Mutational analysis of a nanobody against a DUF3052 protein

The target is a bacterial DUF3052 domain-containing protein, with the sequence: MAGYSGTPLPKKLGIKPGIVVALVNAPDAFERILDPLPDGVLIKEGLRGKTDLVILFASRMADIYEQFPRTERSLNDGGKLWIAWPKQASGVKTDVTQPAVREFGLAAGWVDFKVCAIDTTWSGLAFARRNAKANRAAR

The starting nanobody, numbered sequentially along its chain, is: EVQLVESGGGLVQPGRSLTLSCAASGSISDSDLNGWYRQAPGKQRELVAAIIYEVIYAADSVKGRFTISRDNAKNSIYLQMNSLRPEDTALYYCARYDVERLDPEYWGQGTQVTVSS

Co-folded model of the target and the binder:
């Protein structure tokens, strides 16, 4: 029962008014559990155009490797990335673990800053770029 | 414009090894995603191995047998394929995603690997 005594999911995910949120590989009807959204939020499927927050759902590590460069390209400076994976208790077969997600993000120049249970199936780890402008100049 | 050229494919017996090479026409950055994909007849293309920054992915079906590596000095990506099995038979593609380019996705034309007793 989302939201009856706890923090609403959009707030847990850092969804603020007026931002563009991209959902990648999201489970069917995921957008419904985000209701109600803050004013002016645009939810889109996929990564065309610029975004402020990406939620990448990955049941395989291959999904993360394949989609990460596209998410990096899509995110505005200061944008945030959630990588979500199935909990062990969900029964969904997965090779994705929190340590593997964290290791990937850190190696790619992103820093994790929040973990949360998204719902009964998905856990998520949130990332921000370590120093986006400095990293771009150092390239 | 990056060009990727694969080599090293061929016909081999089960249990043997092959090394696939992917030569790039331009410099390789650690921030580039470099990967090997394969597509067997009647199957969807799958990511076999990938390298970006300091992390390496290998599909469960090849883990422990296949190793991807990157040599920035030679502008090359390699796939060492050990203990080959008939189910590894496929067309193998080198691919790169470079987020800094206007057109970021590049593919080789593929090299055939056939494992047959």
């Amino acid at each position: 029962m989302a939201g009856y005594s706890g923090t609403p999911l959009p707030k847990k995910l850092g969804i603020k008014p007026g931002i563009v949120v991209a959902l990648v590989n999201a489970p069917d009807a995921f957008e419904r559990i985000l209701d109600p959204l803050p004013d002016g939020v645009l939810i889109k499927e996929g990564l065309r155009g610029k975004t402020d927050l990406v939620i990448l759902f990955a049941s395989r590590m291959a999904d993360i490797y394949e989609q990460f460069p596209r998410t990096e390209r899509s995110l505005n400076d200061g944008g945030k990335l959630w990588i979500a994976w199935p909990k062990q208790a969900s029964g969904v077969k997965t090779d994705v673990t929190q340590p593997a997600v964290r290791e990937f993000g850190l190696a790619a120049g992103w820093v994790d800053f929040k973990v949360c249970a998204i719902d009964t199936t998905w856990s998520g780890l949130a990332f921000a770029r370590r120093n986006a402008k400095a990293n771009r100049a150092a390239r | 414009e990056v060009q990727l050229v694969e080599s090293g494919g061929g016909l081999v017996q089960p249990g043997r090894s092959l090394t696939l090479s992917c030569a790039a026409s331009g410099s390789i950055s650690d921030s580039d995603l470099n990967g090997w994909y394969r597509q067997a007849p009647g199957k969807q293309r799958e990511l076999v191995a990938a390298i970006i920054y300091e992390v390496i992915y290998a599909a469960d079906s090849v883990k422990g047998r296949f190793t991807i590596s990157r040599d920035n000095a030679k502008n090359s990506i390699y796939l060492q394929m050990n203990s080959l099995r008939p189910e590894d038979t496929a067309l193998y593609y080198c691919a790169r995603y470079d987020v800094e380019r206007l057109d970021p996705e590049y593919w080789g034309q593929g090299t055939q690997v056939t494992v047959s007793s």

All structures and effects described here are computed predictions, and none has been confirmed by experiment.

The binder bearing Y97→F and P104→T is predicted to engage the target far less tightly than the starting design, the first incumbent. Both positions lie in CDR3, where Y97 rests against the target's P69 and R70, and P104 against its R73. The mutant cannot be placed reliably on the target. Loss of the tyrosine hydroxyl or of the proline's restraint on the loop could be responsible, but the pair does not separate the two.

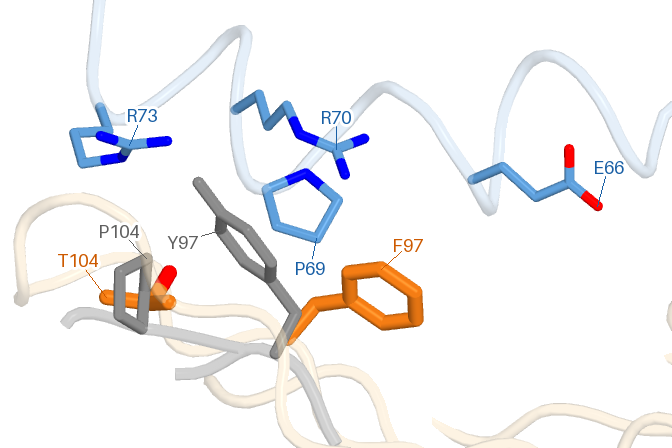
Y97→F and P104→T near target E66, P69, R70 and R73, with old side chains gray, new ones orange and target residues blue. Here and below, any dashes link polar atoms that lie close in one sampled model; the text follows the consensus of the predictions, so the two can differ.

The computed affinity conferred by N34→L trails that of the incumbent by a wide margin. This CDR1 asparagine has no consistent contact with the target, yet with leucine in its place no dependable binding mode emerges. The contacts do not explain the result, although a polar side chain here may help organize the nanobody itself.

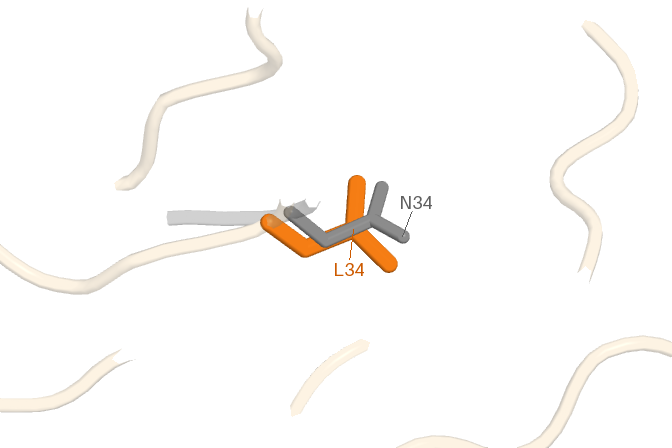
N34→L, with no target residue near enough to be drawn.

With Y53→R in the binder, the predicted verdict is much weaker binding. In CDR2, Y53 lies against the target's helical A107 and A108. Arginine still touches A108 and hydrogen bonds to its backbone, but leaves A107. Meanwhile, binder I52 parts from target Y65 and F104, and framework Y37 loses its hydrogen bond to target E66. A long, charged side chain seems to gain its polar contact at the expense of neighboring hydrophobic packing.

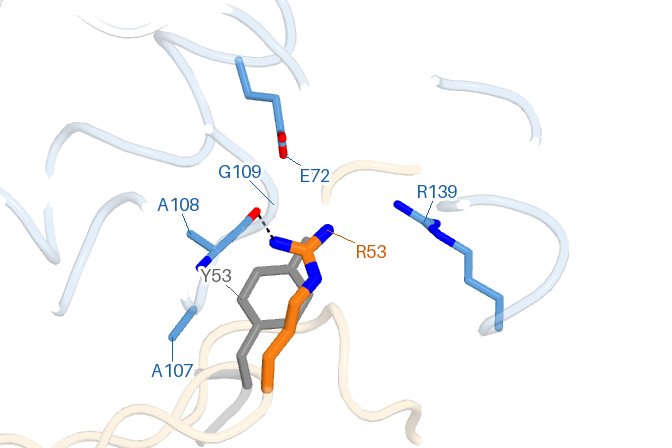
Y53→R beside target E72, A107 and A108.

The mutant combining I56→W and Y97→F looks, in the model, like a large step backward. In the incumbent, the backbone of CDR2 residue I56 hydrogen bonds to target Y65, and Y97 lies on target P69 and R70. The mutant's placement is too uncertain to follow these contacts. Y97→F has now appeared in two unfavorable pairs, which casts suspicion on it, but the bulky tryptophan may also contribute.

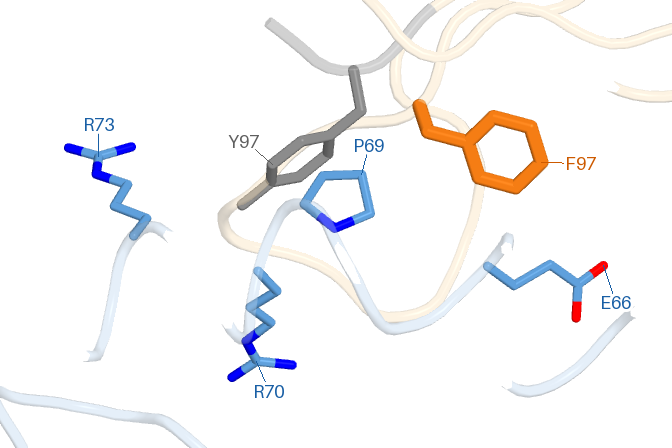
Y97→F among target E66, P69, R70 and R73.

Predicted binding by the variant carrying E100→V and P104→T falls far short of the incumbent's. Within CDR3, E100 has no stable partner on the target, whereas P104 leans on target R73. Together the mutations remove a charge and a rigid ring, introducing β-branched residues that may prefer another loop shape. No well-defined complex results, and the loss cannot be assigned to either alone.

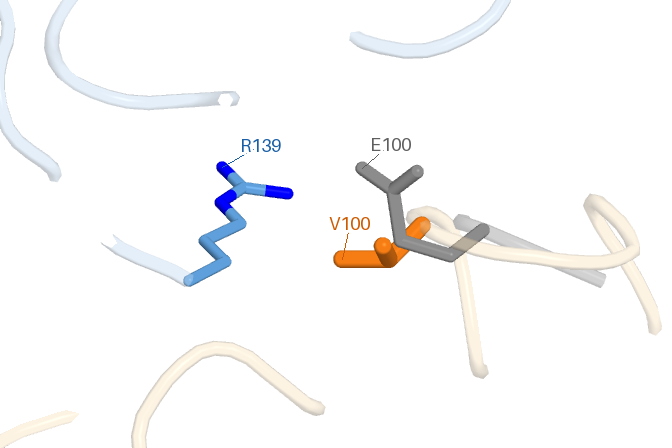
E100→V near target R139, with the variant laid onto the earlier design's pose.

Consider S31→D with I56→L, which together are expected to weaken binding severely. S31, in CDR1, makes no lasting contact, and I56 bonds to target Y65 through its backbone. Leucine could in principle keep that bond, but the mutant adopts no reliable orientation. The contacts leave open whether the added charge or the altered branching matters more.

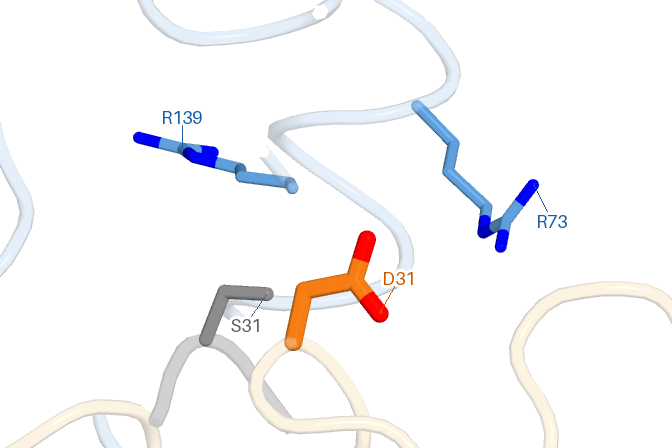
S31→D with target R73 and R139.

The binder bearing Y57→H is modelled as holding the target much less tightly than the incumbent does. This CDR2 tyrosine spreads across the target's helical M61, A62 and Y65, and with histidine the binder finds no convincing position. The smaller, more polar ring probably covers this largely hydrophobic patch poorly. Because the mutation stands alone, it points directly to the importance of Y57.

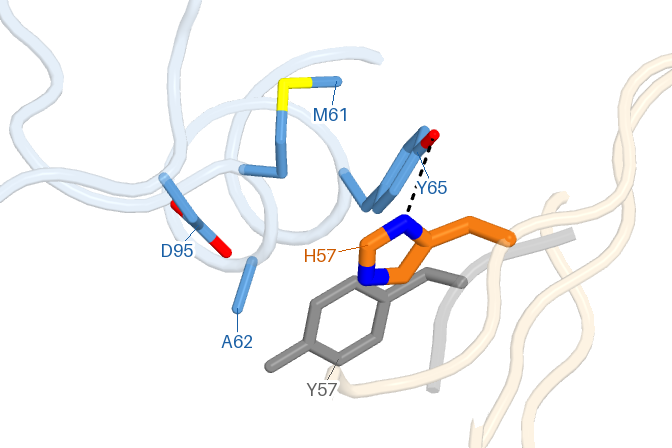
Y57→H beside target M61, A62, Y65 and D95.

The affinity predicted for E100→Y lies far below that of the incumbent. Although the CDR3 glutamate has no persistent target contact, replacing it leaves the arrangement of the complex unresolved, so direct contacts offer no explanation. Both substitutions tried here remove a negative charge, which might support the loop's shape or complement the target's nearby arginines at a distance.

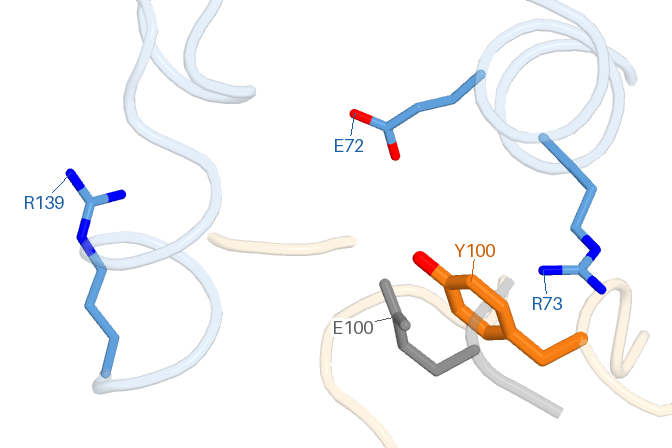
E100→Y with target E72, R73 and R139.

For A58→Y together with L102→R, the computed verdict is improved binding, and this mutant becomes the incumbent. Position 58, in CDR2, makes no regular target contact as either residue. Position 102, in CDR3, keeps its backbone hydrogen bond to target R73. Arginine may suit this charged neighborhood better than leucine, or tyrosine may steady CDR2, but the unchanged contacts establish neither. Both mutations are carried forward.

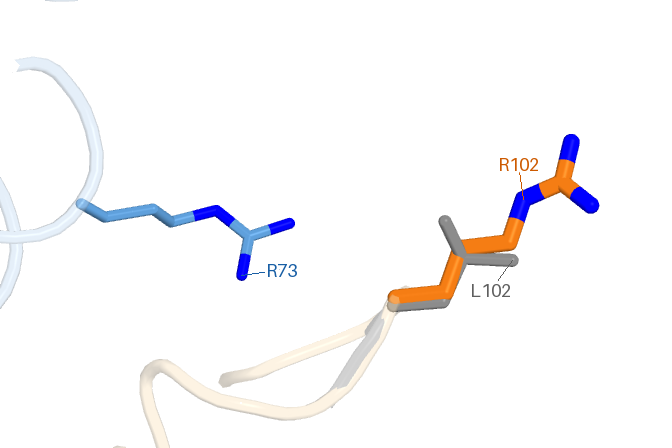
L102→R next to target R73.

The Y53→K mutant looks like a step backward in predicted binding. Lysine gives up the tyrosine's contact with target A107, stays against A108 and hydrogen bonds to its backbone, and forms a salt bridge with target E72. However, binder L33 and I52 both lose target Y65, and I52 also loses F104. As with arginine, the new polar interactions apparently fail to repay the hydrophobic packing lost around them.

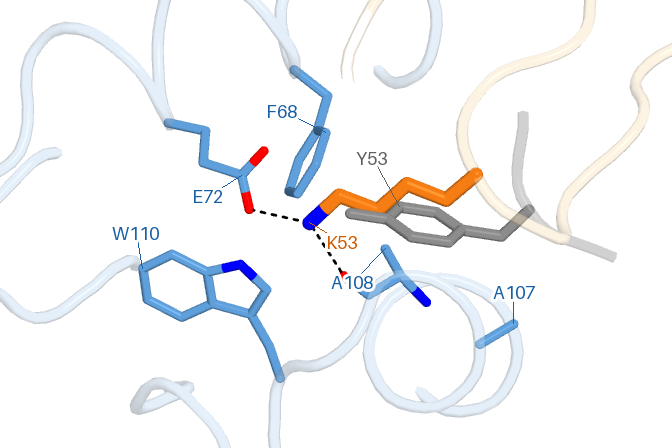
Y53→K among target F68, E72, A107, A108 and W110.

Modelled binding by the variant with Y53→R and E105→I lags far behind the incumbent's. Arginine pairs with target E72 and bonds to the backbone of A108, while isoleucine abolishes the CDR3 salt bridge to target R70. The binder shifts, bringing its Y97 to target E66 and its E100 into a salt bridge with target R73. In exchange, binder L47, I52 and Y57 separate from target E66, F104 and A62, respectively. New charge pairs again accompany lost packing, though the share due to each mutation is unknown.

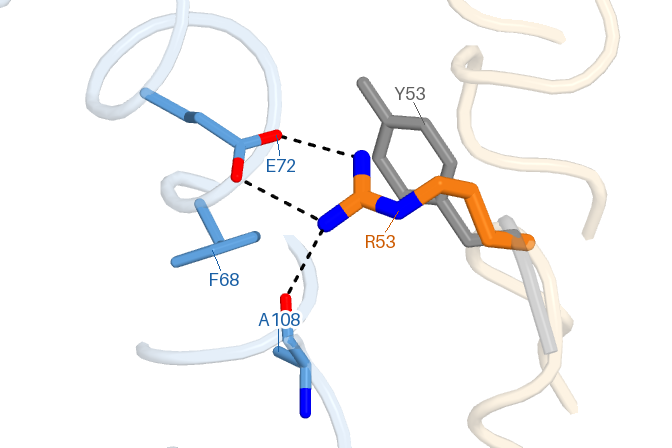
Y53→R near target F68, E72 and A108, with the old binder laid onto the new pose.

Consider I56→V, which is predicted to leave binding about where it is. Valine is a carbon shorter than isoleucine but similarly β-branched, and the backbone hydrogen bond to target Y65 persists. A main-chain contact plausibly tolerates so modest a trim. The incumbent is retained.

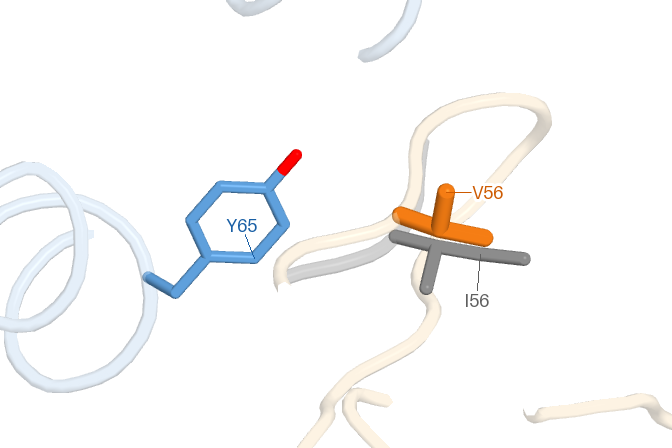
I56→V next to target Y65.

The binder bearing Y97→K and D98→W is expected to engage the target far more weakly than the incumbent does. Y97 now lies across target P69, R70 and R73, whereas lysine only grazes target E66 and P69. Position 98 merely brushes target R73 as either residue. Binder L33 also loses P69, and R73 loses both its hydrogen bond to the backbone of binder R102 and its packing with P104. Removing the aromatic ring could well loosen CDR3, although the tryptophan may disturb the loop too.

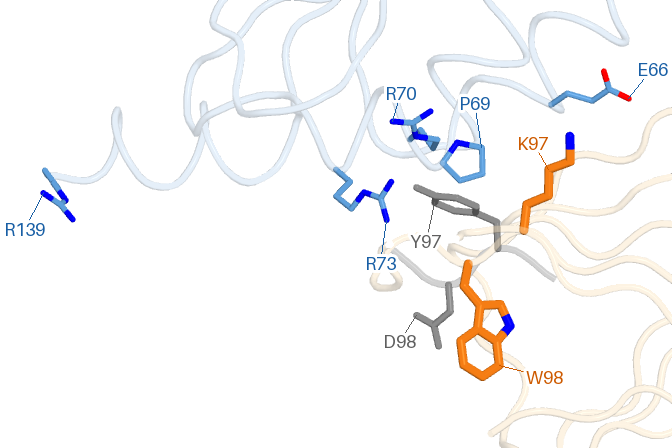
Y97→K and D98→W with target E66, P69, R70 and R73.

The predicted affinity conferred by I56→M exceeds that of the incumbent. Methionine itself only skims target Y65, and the backbone hydrogen bond disappears, but the binder settles into a different position. Its L47 and A50 now meet Y65, and its I52 moves from Y65 to target A107. Binder Y37 loses its hydrogen bond to target E66, and Y53 leaves target A108. The benefit seems indirect, with a flexible, unbranched side chain perhaps letting its neighbors fit around Y65. This mutant becomes the incumbent.

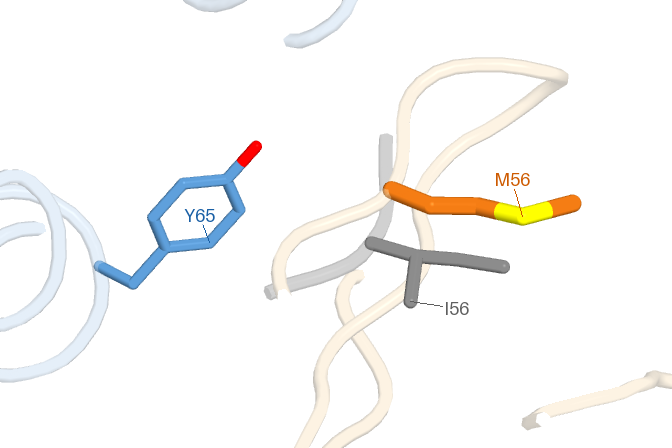
I56→M next to target Y65.

With Y53→G in the binder, the modelled verdict is essentially steady binding. The tyrosine by now touches only target A107, and glycine forfeits that contact, while binder R102 gains a salt bridge to target D77. The ring thus appears dispensable in this background, or its loss is compensated. This suggests that arginine and lysine suffer more from what they add than from what they remove. The incumbent keeps Y53.

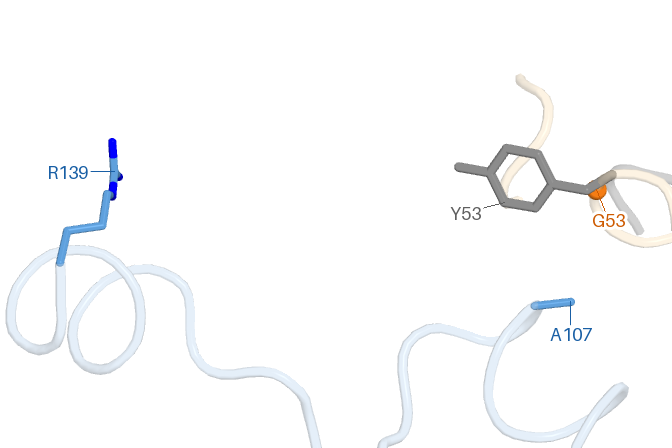
Y53→G near target A107 and R139.

The R102→E mutant looks like a setback for predicted affinity. In the incumbent, R102 lies against target E72 and R129, forming a salt bridge with the former despite the like charge of the latter. Glutamate retains only the backbone hydrogen bond to target R73. The binder also slides toward its earlier arrangement, recovering the bond from its Y37 to target E66 but surrendering the packing gained with M56. Pairing with E72 apparently matters more than avoiding repulsion from R129.

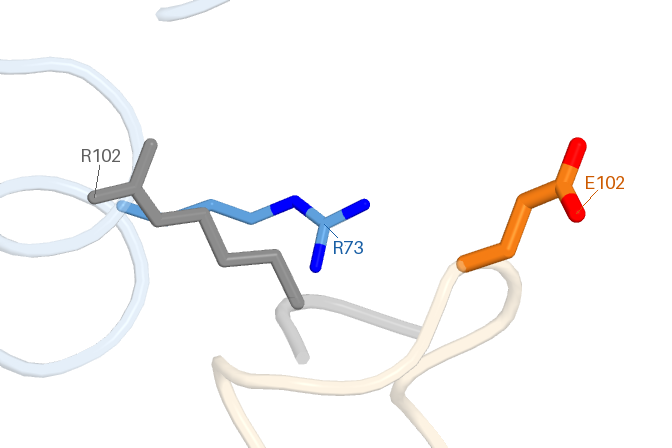
R102→E beside target R73, with the old binder laid onto the new pose.

Computed binding by the P104→V variant trails that of the incumbent. Proline sits against target R73, which valine scarcely reaches. Binder R102 loses its backbone hydrogen bond to R73, although it gains a salt bridge with target D77. Proline probably both supplies a contact surface and holds CDR3 in shape, a reading consistent with the two unfavorable pairs containing P104→T.

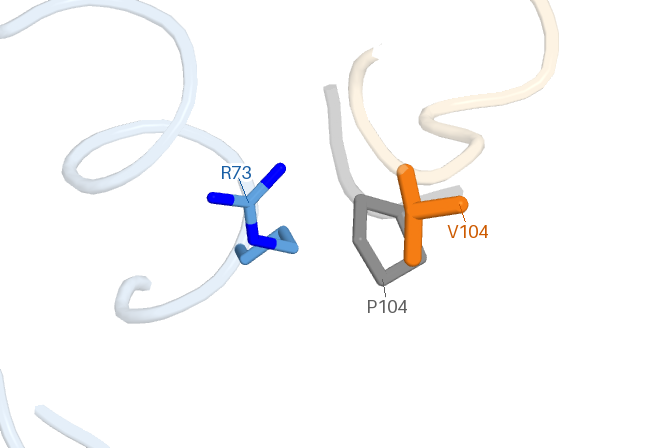
P104→V next to target R73.

The best design overall carries I56→M, A58→Y and L102→R. Its interface is modelled with confidence, and it is predicted to bind far better than the starting nanobody.

Its sequence is: EVQLVESGGGLVQPGRSLTLSCAASGSISDSDLNGWYRQAPGKQRELVAAIIYEVMYYADSVKGRFTISRDNAKNSIYLQMNSLRPEDTALYYCARYDVERRDPEYWGQGTQVTVSS

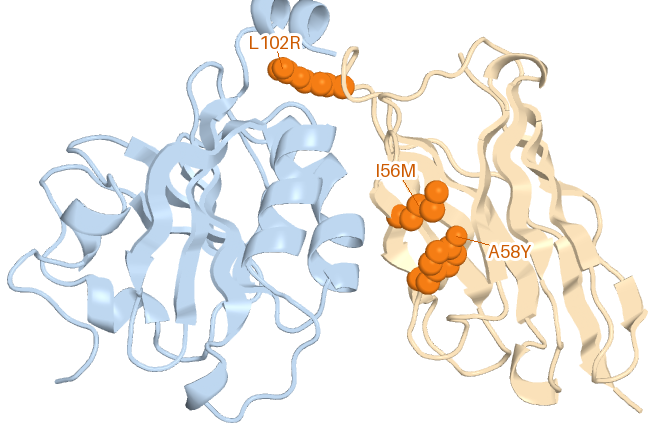
The whole final complex, with the target pale blue, the binder pale orange and side chains that differ from the start as orange spheres.

The predictions favor a binder that covers the target's helices with hydrophobic and aromatic side chains. Binder L33, L47, A50 and Y57 gather around target Y65, with tyrosine much preferred to histidine at 57, while binder I52 and V55 cover the stretch from target E103 to A108. Methionine at binder position 56 appears to assist this fit indirectly. In CDR3, the favored arrangement has tyrosine at 97 against target F68, P69, E72 and R73, arginine at 102 paired with target E72, and proline at 104 against target R73. Binder Y58 is retained, though its own contribution is untested.

The predictions disfavor long cationic side chains at binder position 53, an acidic residue at 102, and the substitutions tried at N34 and E100, even though neither holds the target directly in the best design. More generally, they favor preserving close packing over gaining a salt bridge or hydrogen bond at its expense.